# Side-chain swaps in a minibinder against a DUF982 protein

A tyrosine in a loop marks the binding site on this DUF982 domain-containing protein from the Rhizobium/Agrobacterium group. Beside it lie an exposed strand edge and a helix, both carrying acidic side chains.

Target sequence: MTVNLIINGLFDEPIYAGSGRYLVEEIGSVDEALGYMETRAFDENDLIANVTCKALSKCLEGQLPVSAARETFYRMLKKKGLLVEPRTALNDGEFSERDVA

Starting minibinder, 75 residues: SIERLARAAVERTAAEQRERFKKRPGTTRLLAYVRDAAGRELIFRLQFEGVPVEDEDGEPDAAVTVTVELVAVRN

In silico complex, binder last:
């Protein structure tokens, strides 16, 4: 018997996004990213949010690679000021910026 | 006292999560930042899992569970 596991859009690394005052959502998949979009209820005329929702939906339909959908979602969060860096979200373990410079 | 702060973090977020899961099943993972009386910052990871259900009157509701973990304490 073969176990058929459908992994819908798992990100290679989670994305952290603001989810209200003192709240950050950890988003690890395309499906979870769509849930975030639904909860935030962006304006239906918001072009960046609309493009992002389309990219996430295309990925679920198999029409876009997960990495591309992730990048689109990441960029939208960054432009909207919702992106939280992993170091800021949790501890500054191996993500410390002092080693990057 | 950490248990009390964890429950407060859950209560602060639970209503929004219930509303989300009335519409669709899923999992939400949140980090909640809570400051204790000593000024320490506590970071809780909350994992909500929910599915749509109907209440006794046939109105939309959600069955929700939460798991809470203290993942960091920062000064």
């Amino acid at each position: 018997m073969t176990v058929n596991l459908i992994i819908n859009g798992l990100f290679d690394e989670p994305i952290y996004a603001g989810s209200g005052r003192y709240l950050v959502e950890e988003i690890g998949s395309v499906d979870e990213a769509l849930g975030y979009m639904e909860t935030r209820a962006f304006d239906e005329n918001d072009l960046i949010a609309n493009v992002t929702c389309k990219a996430l939906s295309k990925c679920l339909e198999g029409q876009l690679p997960v990495s591309a959908a992730r990048e689109t979602f990441y960029r939208m969060l960054k432009k909207k000021g919702l992106l939280v860096e992993p170091r800021t979200a949790l501890n500054d373990g191996e993500f410390s910026e002092r080693d990057v410079a | 006292s950490i248990e009390r702060l964890a429950r407060a973090a859950v209560e602060r977020t639970a209503a929004e999560q219930r509303e989300r899961f009335k519409k669709r099943p899923g999992t939400t993972r949140l980090l909640a930042y809570v400051r204790d009386a000593a000024g320490r910052e506590l970071i809780f990871r909350l994992q909500f899992e929910g599915v749509p259900v109907e209440d006794e009157d046939g109105e939309p509701d959600a069955a929700v569970t939460v798991t809470v973990e203290l993942v960091a304490v920062r000064n």

Nothing was measured: all structures and effects described here were predicted by computation. Each variant was built on the running best and compared with it, and swaps always refer to binder residues.

## The strand edge and the acidic helix

Y33->N replaced a first-strand tyrosine that lay against target Y22, V24 and A89 and hydrogen-bonded to the backbones of Y22 and A89. With this swap, the model predicted much looser binding. No reliable pose emerged. Asparagine can still pair through its backbone, so the lost ring was the likely cause.

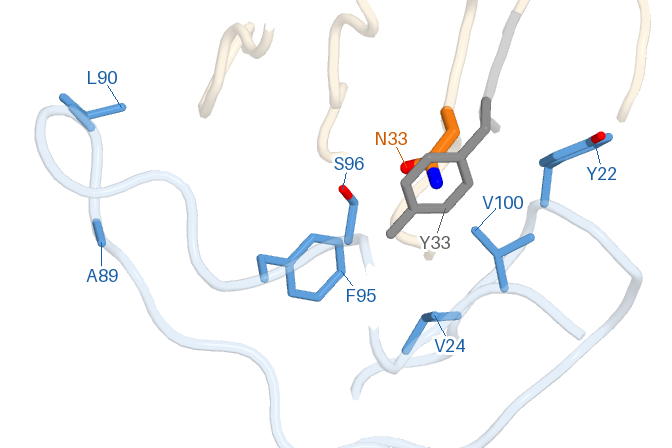
Y33->N near target Y22, V24 and A89, with the old side chain gray, the new one orange and target residues blue. Each close-up shows one of several predicted models, with close polar atoms joined by dashes; the discussion ignores those that don't recur across predictions.

R24->E changed a loop arginine that formed salt bridges with target D31 and E38. Relative to the running best, it seemed to strongly disfavor the modelled complex. The binder could not be placed with confidence, probably because the glutamate was repelled by those acids.

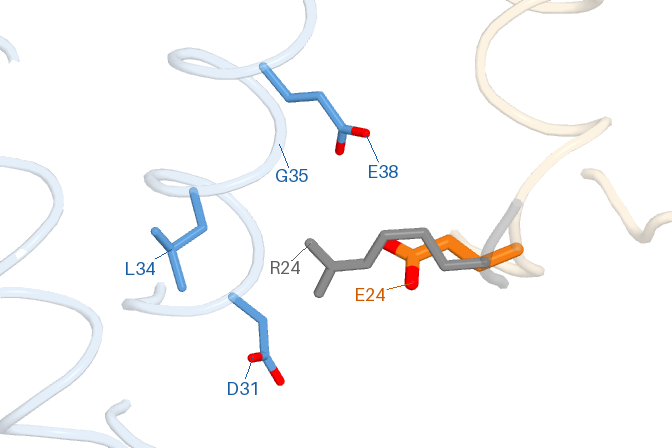
R24->E near target D31, L34, G35 and E38.

T28->I and Y33->L altered a threonine resting on target E25 and the tyrosine beside target Y22 and V24. Introduced together, they greatly impaired predicted binding. The pose became uncertain. Leucine may be a poor substitute for the ring, although the threonine swap could also have been responsible.

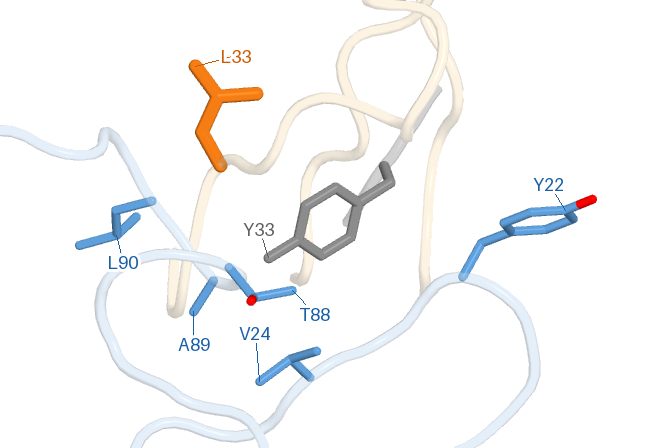
Y33->L laid onto the earlier pose, near target Y22, V24 and A89.

## The binder's third strand

E11->R, in the first helix, and E69->R, in the third strand, replaced glutamates with no stable target contact. The prediction was tighter binding, and the variant became the running best. Binder R69 formed a salt bridge with E97 in the target's C-terminal tail, and binder R29 gained one with target E26, while R11 remained unengaged. Turning acids into bases plausibly suited this acidic target.

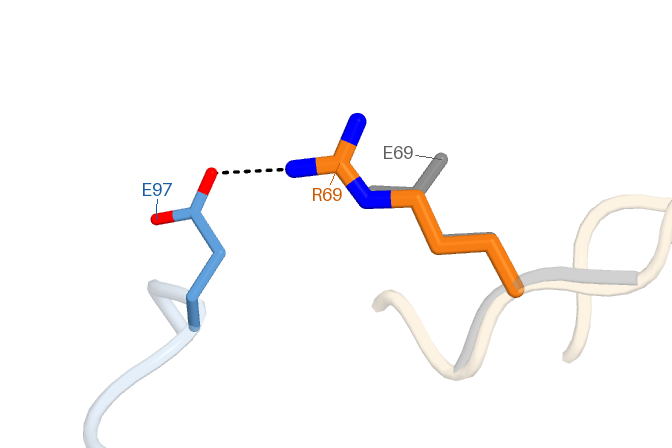
E69->R near target E97, with the old binder laid onto the new pose.

D61->E and V68->A changed third-strand residues that made no lasting contact with the target. They seemed to leave predicted complex formation about the same and were not kept. The pose shifted, but neither new residue engaged the target.

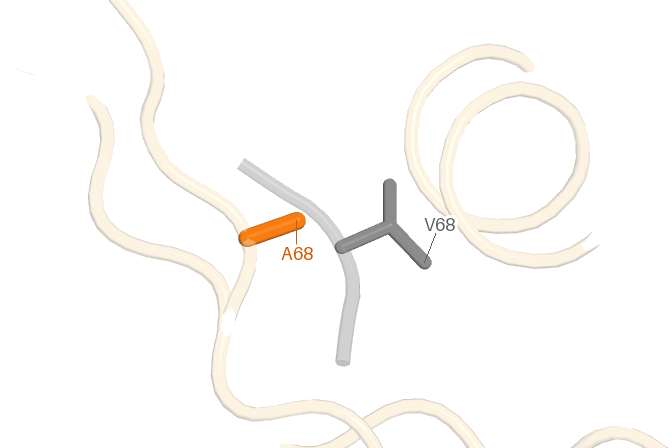
V68->A, with no target residue close enough to draw.

## Around target E25 and the helix face

Q17->Y and T28->R replaced an unengaged first-helix glutamine and the threonine against target E25. In this binder, the pair impaired predicted binding. Y17 hydrogen-bonded to target E25, while R28 formed a salt bridge with E25 and reached target G35 and T39. The pose moved, and binder R20 gave up target E25 and its hydrogen bond to T39, pairing with E38 instead. The newcomers may have displaced a useful arginine.

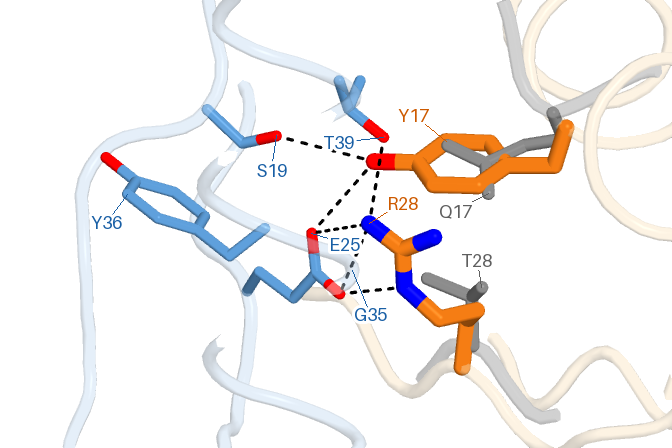
T28->R and Q17->Y near target S19, E25, G35 and T39.

R20->L removed that helix arginine, with its salt bridge to target E25 and hydrogen bond to T39, while A32->L enlarged an alanine that only grazed target Y22 and L23. Much looser binding was predicted, with no dependable pose. Lost polar bonds, crowding at the strand edge, or both could account for it.

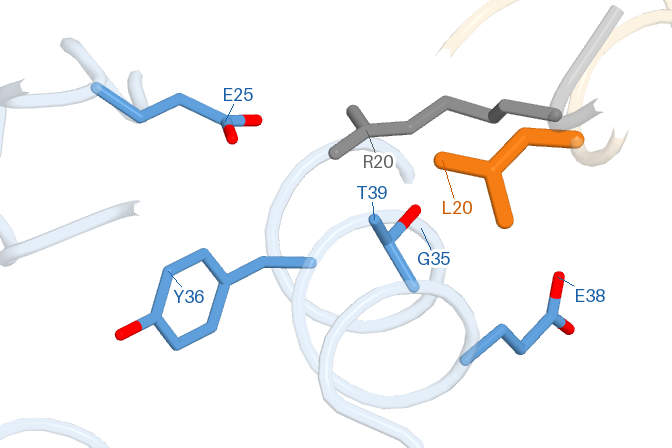
R20->L laid onto the earlier pose, near target E25, E38 and T39.

Q17->Y was then made alone, at the glutamine lacking a stable contact. Relative to the running best, it strongly disfavored the predicted complex. The tyrosine hydrogen-bonded to target S19 and E25 and lay against T39, while binder L31 lost contact with target A89. These changes did not explain so large a decline.

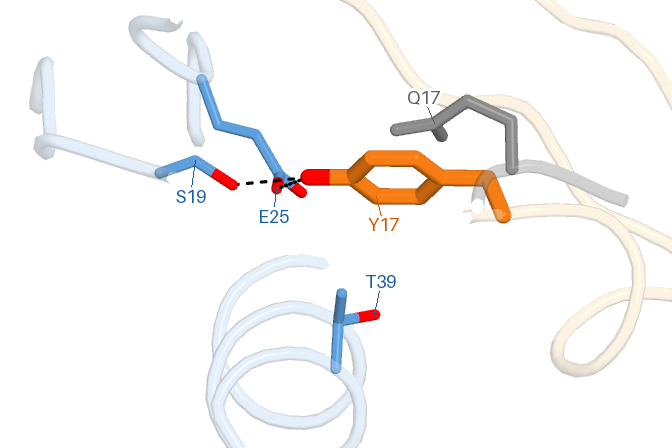
Q17->Y near target S19, E25 and T39.

T27->E changed a first-strand threonine that brushed target E32. It impaired modelled binding. The glutamate likewise only skimmed E32, and binder T28 and L31 lost their packing against target E25 and L90, respectively. An added negative charge near a target acid was probably unfavorable.

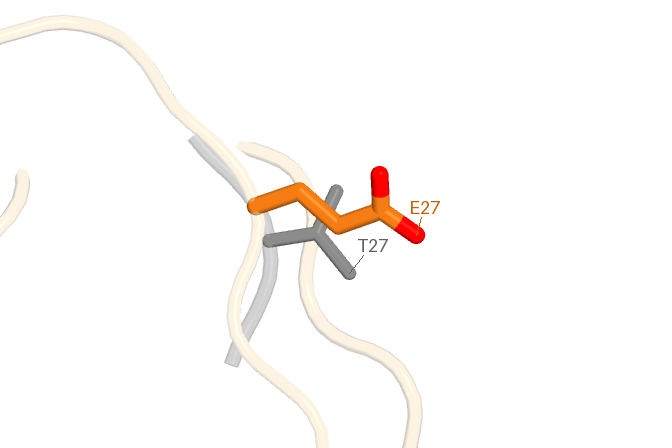
T27->E, with no target residue close enough to draw.

## The binder's sheet and loop

V73->W enlarged a third-strand valine in marginal contact with target F95. Predicted binding held about steady, and the swap was not kept. The tryptophan settled against target S96, a tail contact that apparently added little.

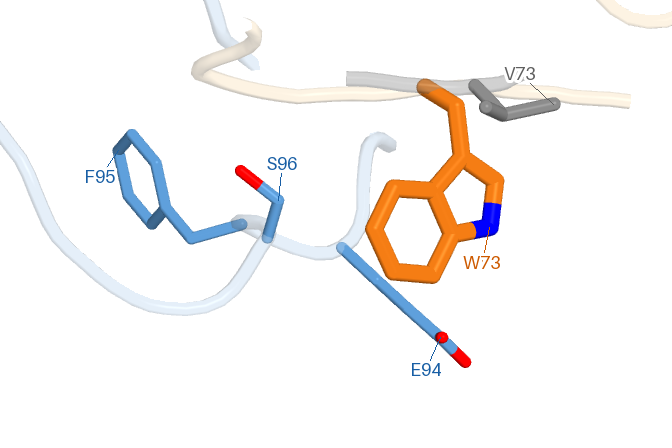
V73->W near target E94, F95 and S96.

Y33->K and R69->E replaced the tyrosine against target Y22 and V24 and the arginine paired with target E97. Together they seemed to strongly disfavor complex formation in the model. No trustworthy pose remained. Either loss could have contributed, though every variant lacking Y33 had fared similarly.

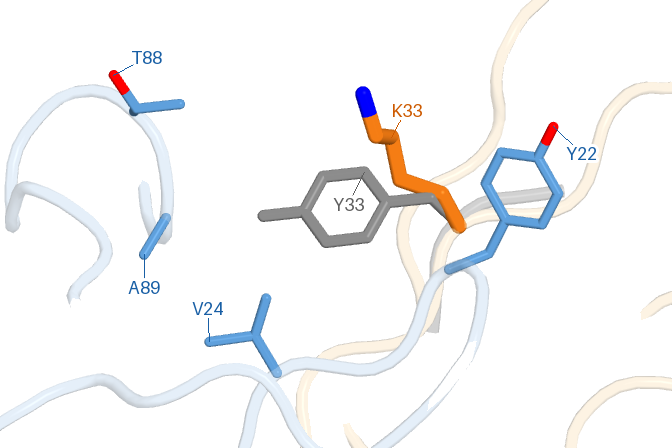
Y33->K laid onto the earlier pose, near target Y22, V24, T88 and A89.

R24->H and L70->M changed the arginine bridging target D31 and E38 and a leucine with no stable contact. They had little effect on predicted binding and were not kept. H24 only grazed target E38, and M70 stayed unengaged. The salt bridges thus appeared dispensable here, suggesting that R24->E had suffered mainly from its negative charge.

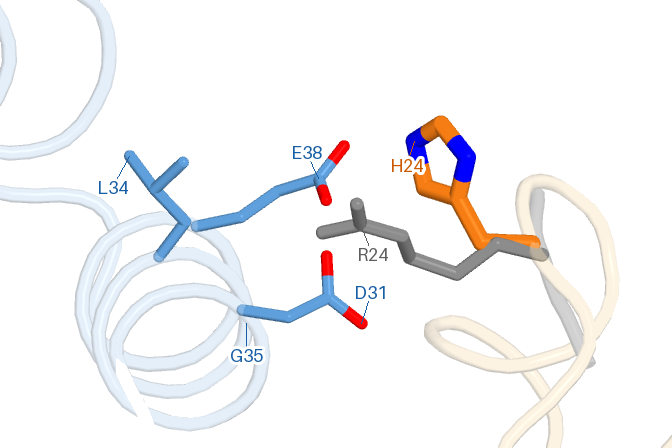
R24->H near target D31, L34, G35 and E38.

V66->P and T67->R altered neighboring third-strand residues, neither in steady contact with the target. Tighter binding was predicted, and both were carried forward. R67 formed a salt bridge with target D99, P66 made no lasting contact, and binder T28 lost its packing on target E25. Charge pairing with the tail may have helped, but the proline's share could not be separated.

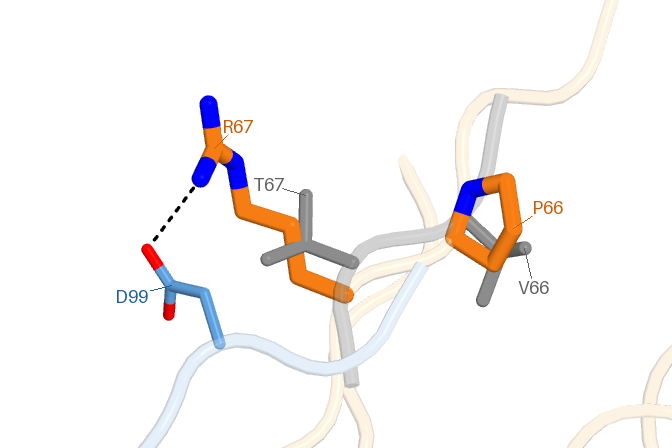
T67->R and V66->P near target D99.

R69->E reverted the arginine that now bridged target E97 and D99. Relative to the running best, it disfavored the predicted complex. The glutamate found no stable partner, the pose shifted, and binder A72 lost contact with target F95. This single swap supported a preference for arginine over glutamate facing the acidic tail.

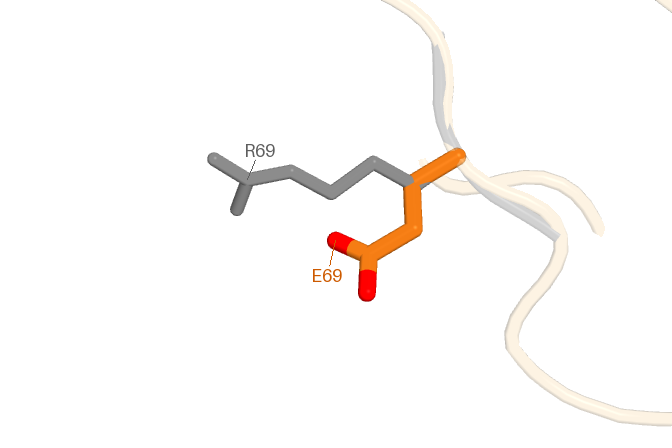
R69->E, with the old binder laid onto the new pose and no target residue close enough to draw.

## The binder's first helix and first strand

T13->V and R29->M replaced a helix threonine against target L23 and a strand arginine that bonded to the backbone of target E26 and formed salt bridges with E26 and E32. The pair greatly impaired predicted binding. V13 still met L23, and M29 kept the backbone bond, but the salt bridges vanished and the pose shifted. The lost charge was the likelier cause, though neither swap was tested alone.

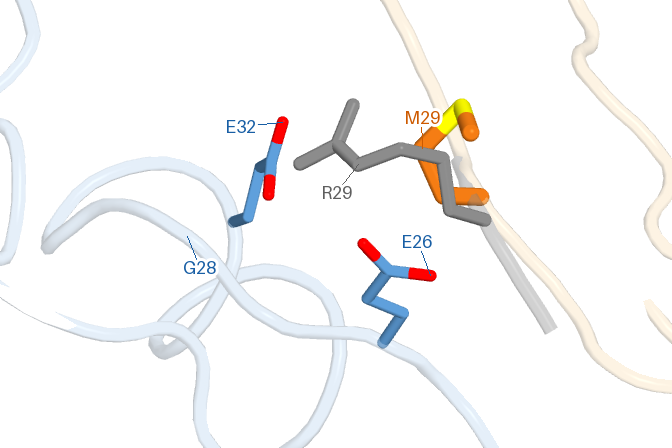
R29->M near target E26, G28 and E32.

Q17->Y was made again at the still unengaged glutamine, now in a binder carrying P66 and R67. The prediction was tighter binding, and the variant became the running best. As before, Y17 hydrogen-bonded to target S19 and E25 and lay against T39. This time binder R20 also bonded to the backbone of target G35, and binder R24 packed against target L34 and G35, while binder E16 and Y33 lost packing on target T39 and Y22, respectively. A closer fit to the target helix may have helped, but the tyrosine's own contacts did not explain the reversal.

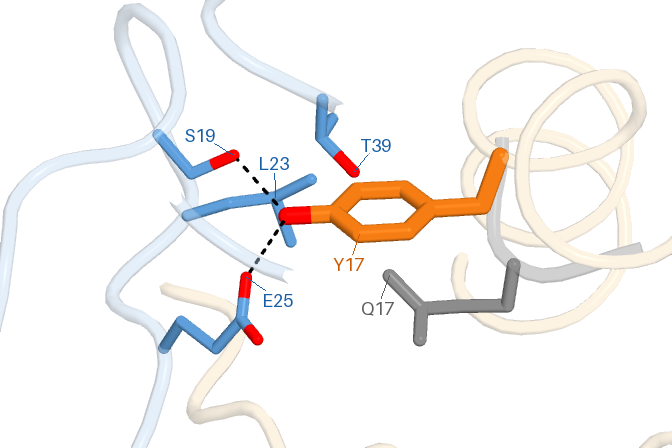
Q17->Y near target S19, L23, E25 and T39.

## The resulting complex

That variant was the best overall, carrying E11->R, Q17->Y, V66->P, T67->R and E69->R. Its predicted binding was far better than that of the start, and its interface was modelled with confidence.

Final sequence: SIERLARAAVRRTAAEYRERFKKRPGTTRLLAYVRDAAGRELIFRLQFEGVPVEDEDGEPDAAVTPRVRLVAVRN

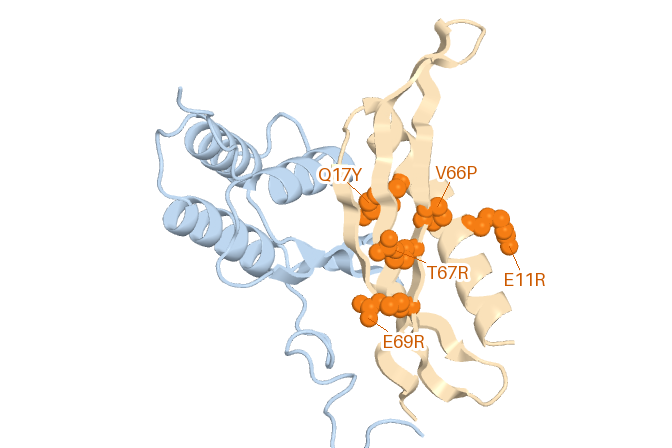
The final complex, with the target pale blue, the binder pale orange and side chains that differ from the start as orange spheres.

## What the target wants

The predictions favored a binder strand paired with the target's edge, with binder R29, L31 and Y33 hydrogen-bonded to the backbones of target E26, V24 and Y22. Tyrosine was preferred at 33, since all variants replacing it lost a reliable pose. Binder T13 and L30 covered target L23, and binder R45 paired with target E26.

Around this core, the predictions favored arginine at binder 20, facing target E25 and T39, and at 29, facing target E26 and E32, though both were changed only in paired swaps. Position 24 accepted arginine or histidine. Tyrosine at 17 helped only with P66 and R67 present. Arginine at 69, and possibly 67, suited the acidic tail, although those salt bridges were not among the final model's stable contacts.

The predictions argued against glutamate at binder 24, 27 and 69, and against assuming that added contacts, or a swap's effect in one background, would mean tighter binding in another.